A nanobody against a UBL3-like ubiquitin domain

The target was a UBL3-like ubiquitin domain-containing protein from the green algae Trebouxiophyceae. The site spanned several strands and neighbouring loops, offering hydrophobic side chains, exposed backbone and a few charges.

The target sequence was: MGANEVAVRFRHTCGVDSGPYPFPLAASISSLKEKLLAEWPAEGPLAGERPASVAEIKLICSGKFLENNVVLGSLKHVLGEPGSDVVVTMHVVLRPPLPAKAPAAPKAKEPESKSCCCIS

The starting nanobody was: QVQLVESGGGLVQAGGSLRLSCTASGYSISTASLAWYRQAPGKERELVAAISNLGSTRYADSVKGRFTISRDNTKNTVSLQMDSLKPEDTAVYYCNAMYFDFEAGTMYEFWGQGTQVTVSS

Computed backbone of the complex, before any changes:
Amino acid sequence: MGANEVAVRFRHTCGVDSGPYPFPLAASISSLKEKLLAEWPAEGPLAGERPASVAEIKLICSGKFLENNVVLGSLKHVLGEPGSDVVVTMHVVLRPPLPAKAPAAPKAKEPESKSCCCIS
Amino acid sequence: QVQLVESGGGLVQAGGSLRLSCTASGYSISTASLAWYRQAPGKERELVAAISNLGSTRYADSVKGRFTISRDNTKNTVSLQMDSLKPEDTAVYYCNAMYFDFEAGTMYEFWGQGTQVTVSS
Repeated sequence: MGANEVAVRFRHTCGVDSGPYPFPLAASISSLKEKLLAEWPAEGPLAGERPASVAEIKLICSGKFLENNVVLGSLKHVLGEPGSDVVVTMHVVLRPPLPAKAPAAPKAKEPESKSCCCIS
Repeated sequence: QVQLVESGGGLVQAGGSLRLSCTASGYSISTASLAWYRQAPGKERELVAAISNLGSTRYADSVKGRFTISRDNTKNTVSLQMDSLKPEDTAVYYCNAMYFDFEAGTMYEFWGQGTQVTVSS
């Protein structure tokens, strides 16, 4: 690994890891998503979850989603010293396909499983 | 605060079955990815089964065909049905949840306290 590179491992929500892959410190998060999509496995648990585009991919580091224009070198707190042998792990989550309600705004339940309703 | 509480562990003879359950409080699991891990004495914690926020499942090779992970979002529960149990399945089993808040741009991870499963021959 060169002094201006960092190895990134992608950890998917189904428990599978992709990589690690080397990236230059100048790489943007969008370029990481492009690499991840380009290397998406053709078989295994991930094959059925292949996103249609990088827009569906969210990368997470230290519990925060990373914006596309963020540059890897700007993540000093996670990367450590340049040229280290540390492999950075980022979580991968795919955005749901519809306008999902936020968990903090709980759906009015549709708990008809609960209430009663007398319907004809 | 999110809490994950496991139940269903215990002692069972080889060839038997157990169903582990993990109930979350504090947040809905509907946007979470959920997993069961286990750790036997002297070994590293290992993934047993996972179910992603999109519903995809994965199983460790050692449990495929014997274990089934499932989730019930209305009861806020993830379960692990364990059939054809073997002595090597003996371990402490842990529930894991990762919650994704797409509006806030944050992820939260929580672990249960674990439940002992002991399989005797």

Numbering ran sequentially along each chain, without an antibody scheme. The binder's CDR3 lay across target Ile60, Phe65 and Val93, while CDR2 met target Thr13, Cys14 and Glu49. Every structure and effect on binding was computed, not measured. Each trial began from the best design so far, the working design.

The first trial put phenylalanine in place of binder Asn53, tyrosine in place of Leu54 and asparagine in place of Phe100. The predicted effect was a large reduction in binding. Leu54 had rested on target Leu94, and Phe100 on target Thr13, Ile60 and Val93. A small polar residue probably suited that patch poorly, but the variant could not be placed reliably.

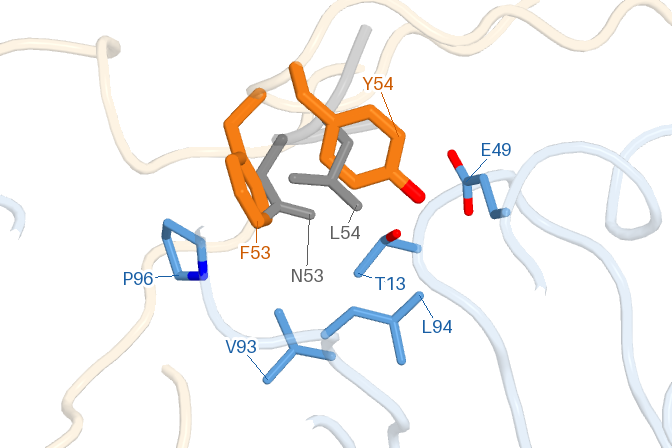
Binder positions 53 and 54, with new Phe and Tyr (orange) overlaid on the old side chains (gray) in the earlier pose, near target Glu49 and Leu94 (blue). These views use one predicted model apiece and draw its polar contacts as dashes; a bond that most other predictions lack is treated as absent in the text.

The second trial put asparagine in place of binder Thr31 and glutamate in place of Ala104. Predicted affinity rose, and this became the working design. Position 31, in CDR1, went from grazing target Pro103 to grazing Pro96, while position 104 made no lasting contact either way. The contacts did not explain the gain.

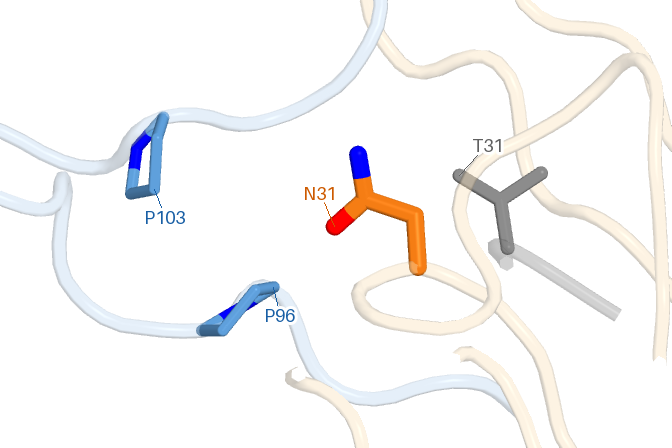
Asparagine in place of binder Thr31, with target Pro96 and Pro103.

Next came valine in place of Tyr27 and asparagine in place of Ser33, both in CDR1. Modelled binding worsened. Position 27 stayed off the target, but Asn33 only brushed target Thr13, where serine had packed. The binder shifted, losing hydrogen bonds to target Thr13 and Gly15, which suggested little room at position 33.

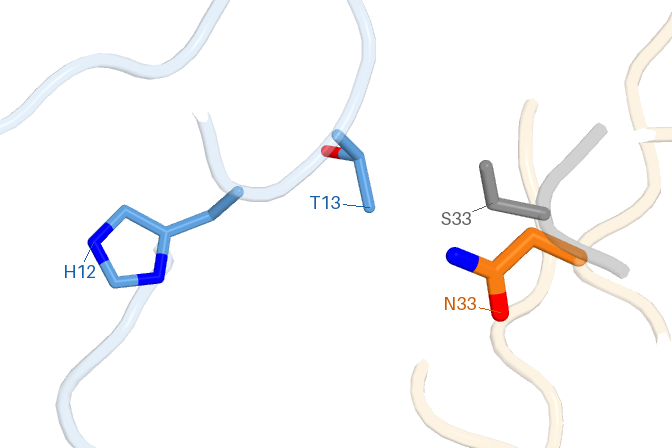
Asparagine in place of binder Ser33, with target His12 and Thr13.

The fourth trial, tryptophan in place of binder Tyr27 and tyrosine in place of Phe110, registered little predicted change and was not kept. Neither original residue had touched the target steadily, and only the tryptophan grazed it, at Ser113. The pose moved, trading contact with target Lys64 for Pro45, perhaps an even exchange.

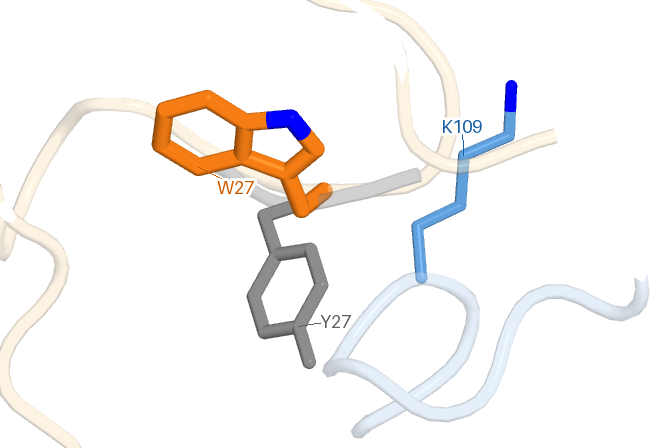
Tryptophan in place of binder Tyr27, with target Lys109 and the old binder overlaid on the new pose.

The fifth trial put tyrosine in place of binder Arg58 and arginine in place of Glu104. The computed verdict was strongly detrimental. Tyr58 still lay against target Val16 but lacked arginine's hydrogen bond to the backbone of target Gly15. That bond may have mattered, although the charge reversal at 104 could have acted without direct contact.

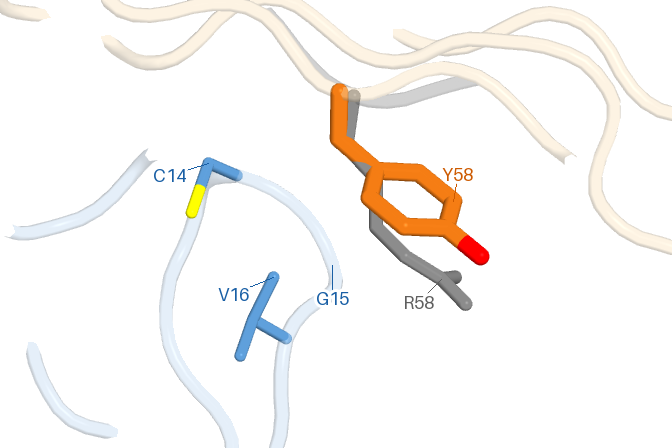
Tyrosine in place of binder Arg58, with target Cys14, Gly15 and Val16.

The sixth trial put alanine in place of binder Ser33, threonine in place of Ser52 and asparagine in place of Arg58. The predicted effect was an improvement, and all three were carried forward. Ala33 still packed against target Thr13, and Thr52 kept the hydrogen bond to target Glu49 while adding packing there. Asn58 bonded to the target backbone at Cys14 instead of Gly15, and binder Phe100 gained contact with target Phe65. The fit may have become closer, though no substitution could be credited alone.

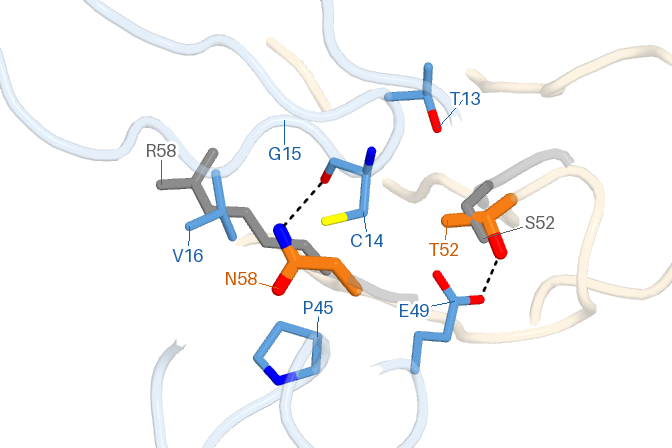
Asparagine in place of binder Arg58 and threonine in place of Ser52, with target Cys14, Pro45 and Glu49.

With threonine in place of binder Ala50 and tyrosine in place of Phe100, predicted affinity sank far below the working design's. Thr50 added a hydrogen bond to the backbone of target Cys14, and Tyr100 kept phenylalanine's partners, so the contacts offered little explanation. Burying new hydroxyl groups may have been costly.

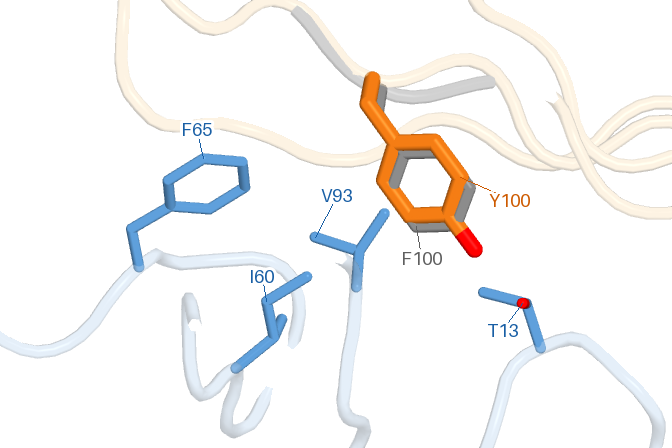
Tyrosine in place of binder Phe100, with target Thr13, Ile60, Phe65 and Val93.

The eighth trial put phenylalanine in place of binder Thr52, isoleucine in place of Phe102 and methionine in place of Gly105. Modelled binding worsened sharply, and no dependable pose emerged. Phe102 had covered target Lys58, Phe65 and Val93 through Pro96, while Gly105 had paired backbone to backbone with target Phe65. Losing the ring, crowding that pairing or removing the hydroxyl that bonded to target Glu49 could each have hurt.

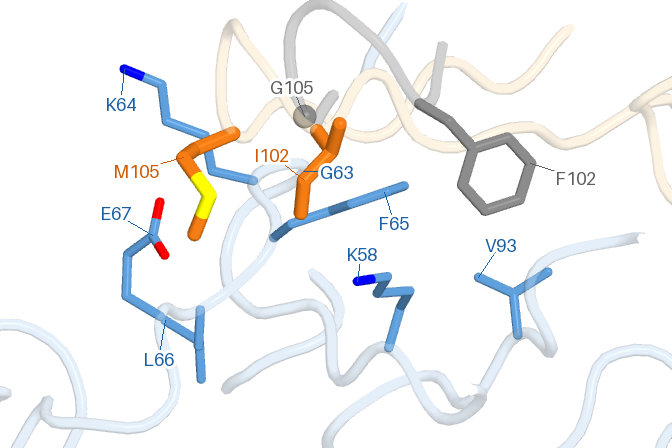
Isoleucine in place of binder Phe102 and methionine in place of Gly105, overlaid on the earlier pose near target Lys58, Phe65 and Val93.

Proline in place of binder Thr57, with leucine in place of Met98, registered a predicted gain and gave the new working design. Position 57 skimmed target Pro45 before and after. Leu98 only brushed target Thr13 and His91, whereas methionine had packed against the threonine. These contacts left the gain unexplained, though proline might have stiffened CDR2.

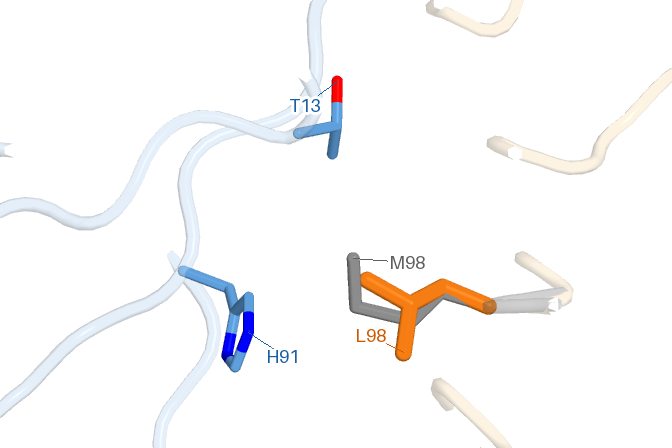
Leucine in place of binder Met98, with target Thr13 and His91 and the old binder overlaid.

The tenth trial put serine in place of Thr52 and tyrosine in place of Asn53, both in CDR2. The prediction judged the pair highly detrimental. Both positions kept their hydrogen bonds, and Tyr53 reached target Val93, but binder Leu54 came away from target Leu94 and Pro96. The larger ring may have displaced its neighbour.

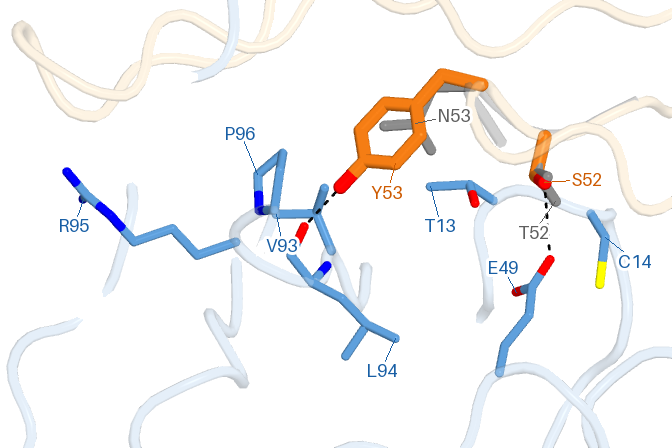
Serine in place of binder Thr52 and tyrosine in place of Asn53, with target Glu49, Val93 and Leu94 and the old binder overlaid.

Then came arginine in place of binder Gly55 and histidine in place of Thr106. The computed effect was a large reduction in binding. From positions previously at the fringe, Arg55 formed a salt bridge with target Glu49 and His106 bonded to the backbone of target Gly63. But the pose shifted, and binder Thr52 lost target Cys14 and Glu49, apparently a poor trade.

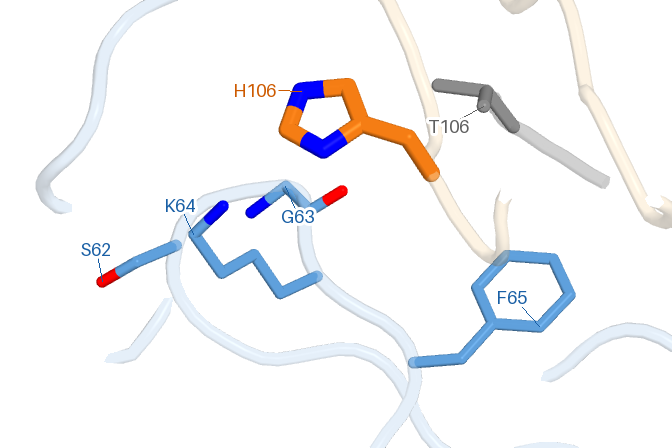
Histidine in place of binder Thr106, with target Gly63, Lys64 and Phe65 and the old binder overlaid.

With tyrosine in place of Leu98 and proline in place of Phe100, both in CDR3, expected affinity fell far below the working design's. Position 98 stayed marginal, while proline retained only target Val93 among phenylalanine's partners, and the binder moved. Proline was probably too short to cover the patch and may have bent the loop.

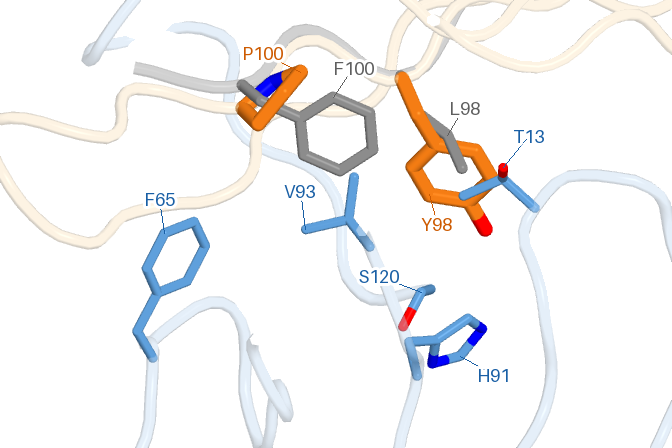
Proline in place of binder Phe100 and tyrosine in place of Leu98, with target Thr13, His91 and Val93 and the old binder overlaid.

The thirteenth trial put leucine in place of binder Phe100 and phenylalanine in place of Met107. Predicted binding worsened greatly. In a shifted pose, Leu100 reached only target Val93, and Phe107 lost methionine's contact with target His91 and its backbone bond to Gly63. Both substitutions were hydrophobic, so shape seemed to matter too.

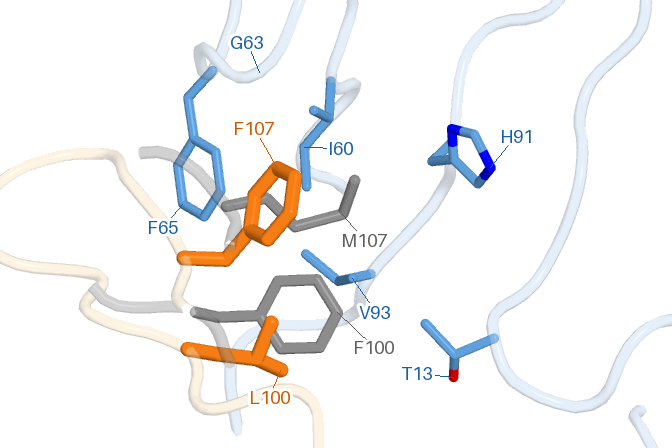
Phenylalanine in place of binder Met107 and leucine in place of Phe100, with target Ile60, Gly63 and Val93.

Methionine in place of binder Ala33, with phenylalanine in place of Leu54, registered a large predicted loss. Met33 merely grazed target Thr13, and Phe54 gave up leucine's packing against target Glu49, Leu94 and Pro96. The binder shifted and lost hydrogen bonds from Thr52 and Asn53, as though the extra bulk had pried CDR2 away.

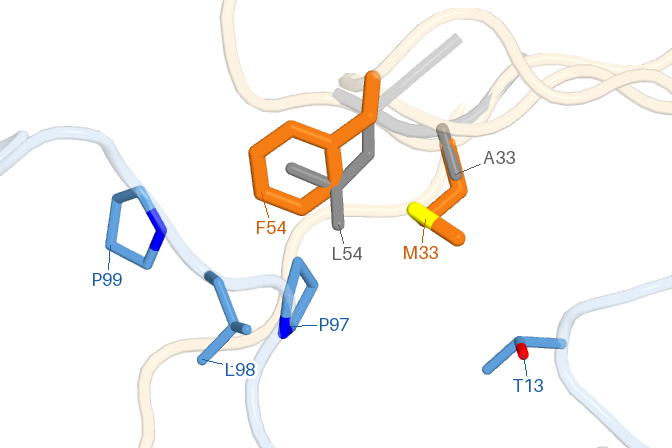
Phenylalanine in place of binder Leu54 and methionine in place of Ala33, with target Thr13 and Pro97 to Pro99 and the old binder overlaid.

The fifteenth trial put glutamine in place of binder Ala50 and serine in place of Phe100. The computed verdict was severely detrimental, with no trustworthy pose. Glutamine may have crowded target Cys14, where alanine had fitted, and serine probably left the hydrophobic patch uncovered.

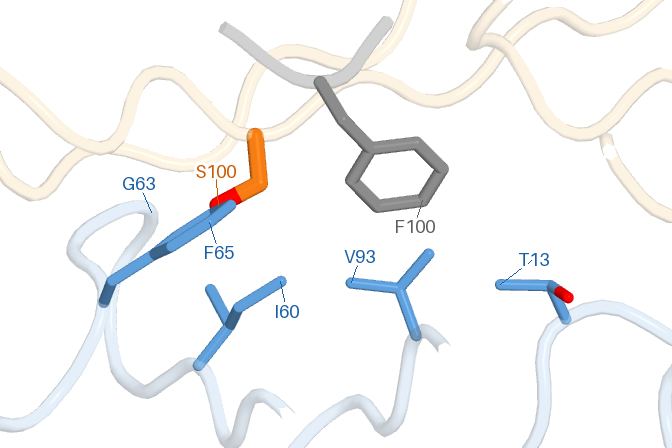
Serine in place of binder Phe100, overlaid on the earlier pose near target Ile60, Phe65 and Val93.

The best design came from the ninth trial and was predicted to bind far better than the start, with a confidently modelled interface. It carried Asn31, Ala33, Thr52, Pro57, Asn58, Leu98 and Glu104.

Its sequence was: QVQLVESGGGLVQAGGSLRLSCTASGYSISNAALAWYRQAPGKERELVAAITNLGSPNYADSVKGRFTISRDNTKNTVSLQMDSLKPEDTAVYYCNALYFDFEEGTMYEFWGQGTQVTVSS

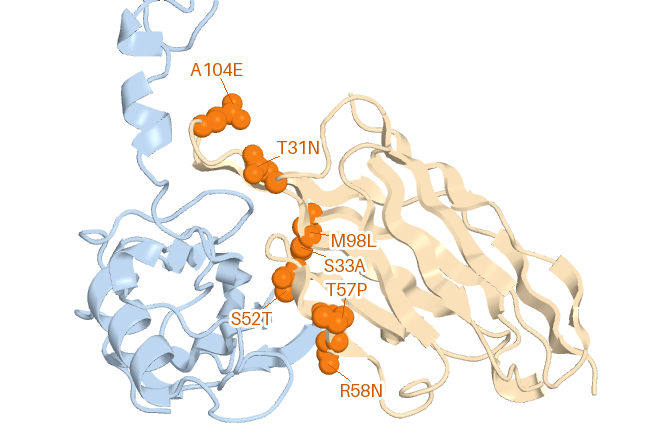
The final complex, with the target pale blue, the binder pale orange and side chains that differed from the start as orange spheres.

So what did this target want? Substitutions always came in groups, so each positional preference remained an inference. The predictions favored a hydrophobic CDR3, with Phe100, Phe102 and Met107 covering target Ile60, Phe65 and Val93, and backbone bonds from binder Gly105 and Met107 to target Phe65 and Gly63. They favored small binder residues at 33 and 50, against target Thr13 and Cys14. In CDR2 they favored hydroxyls at 52 and 56 for target Glu49, leucine at 54 against target Leu94, and asparagines at 53 and 58 bonding to the target backbone. They disfavored variants that replaced binder Phe100, added bulk at the small positions, or gained new polar contacts at the expense of established ones.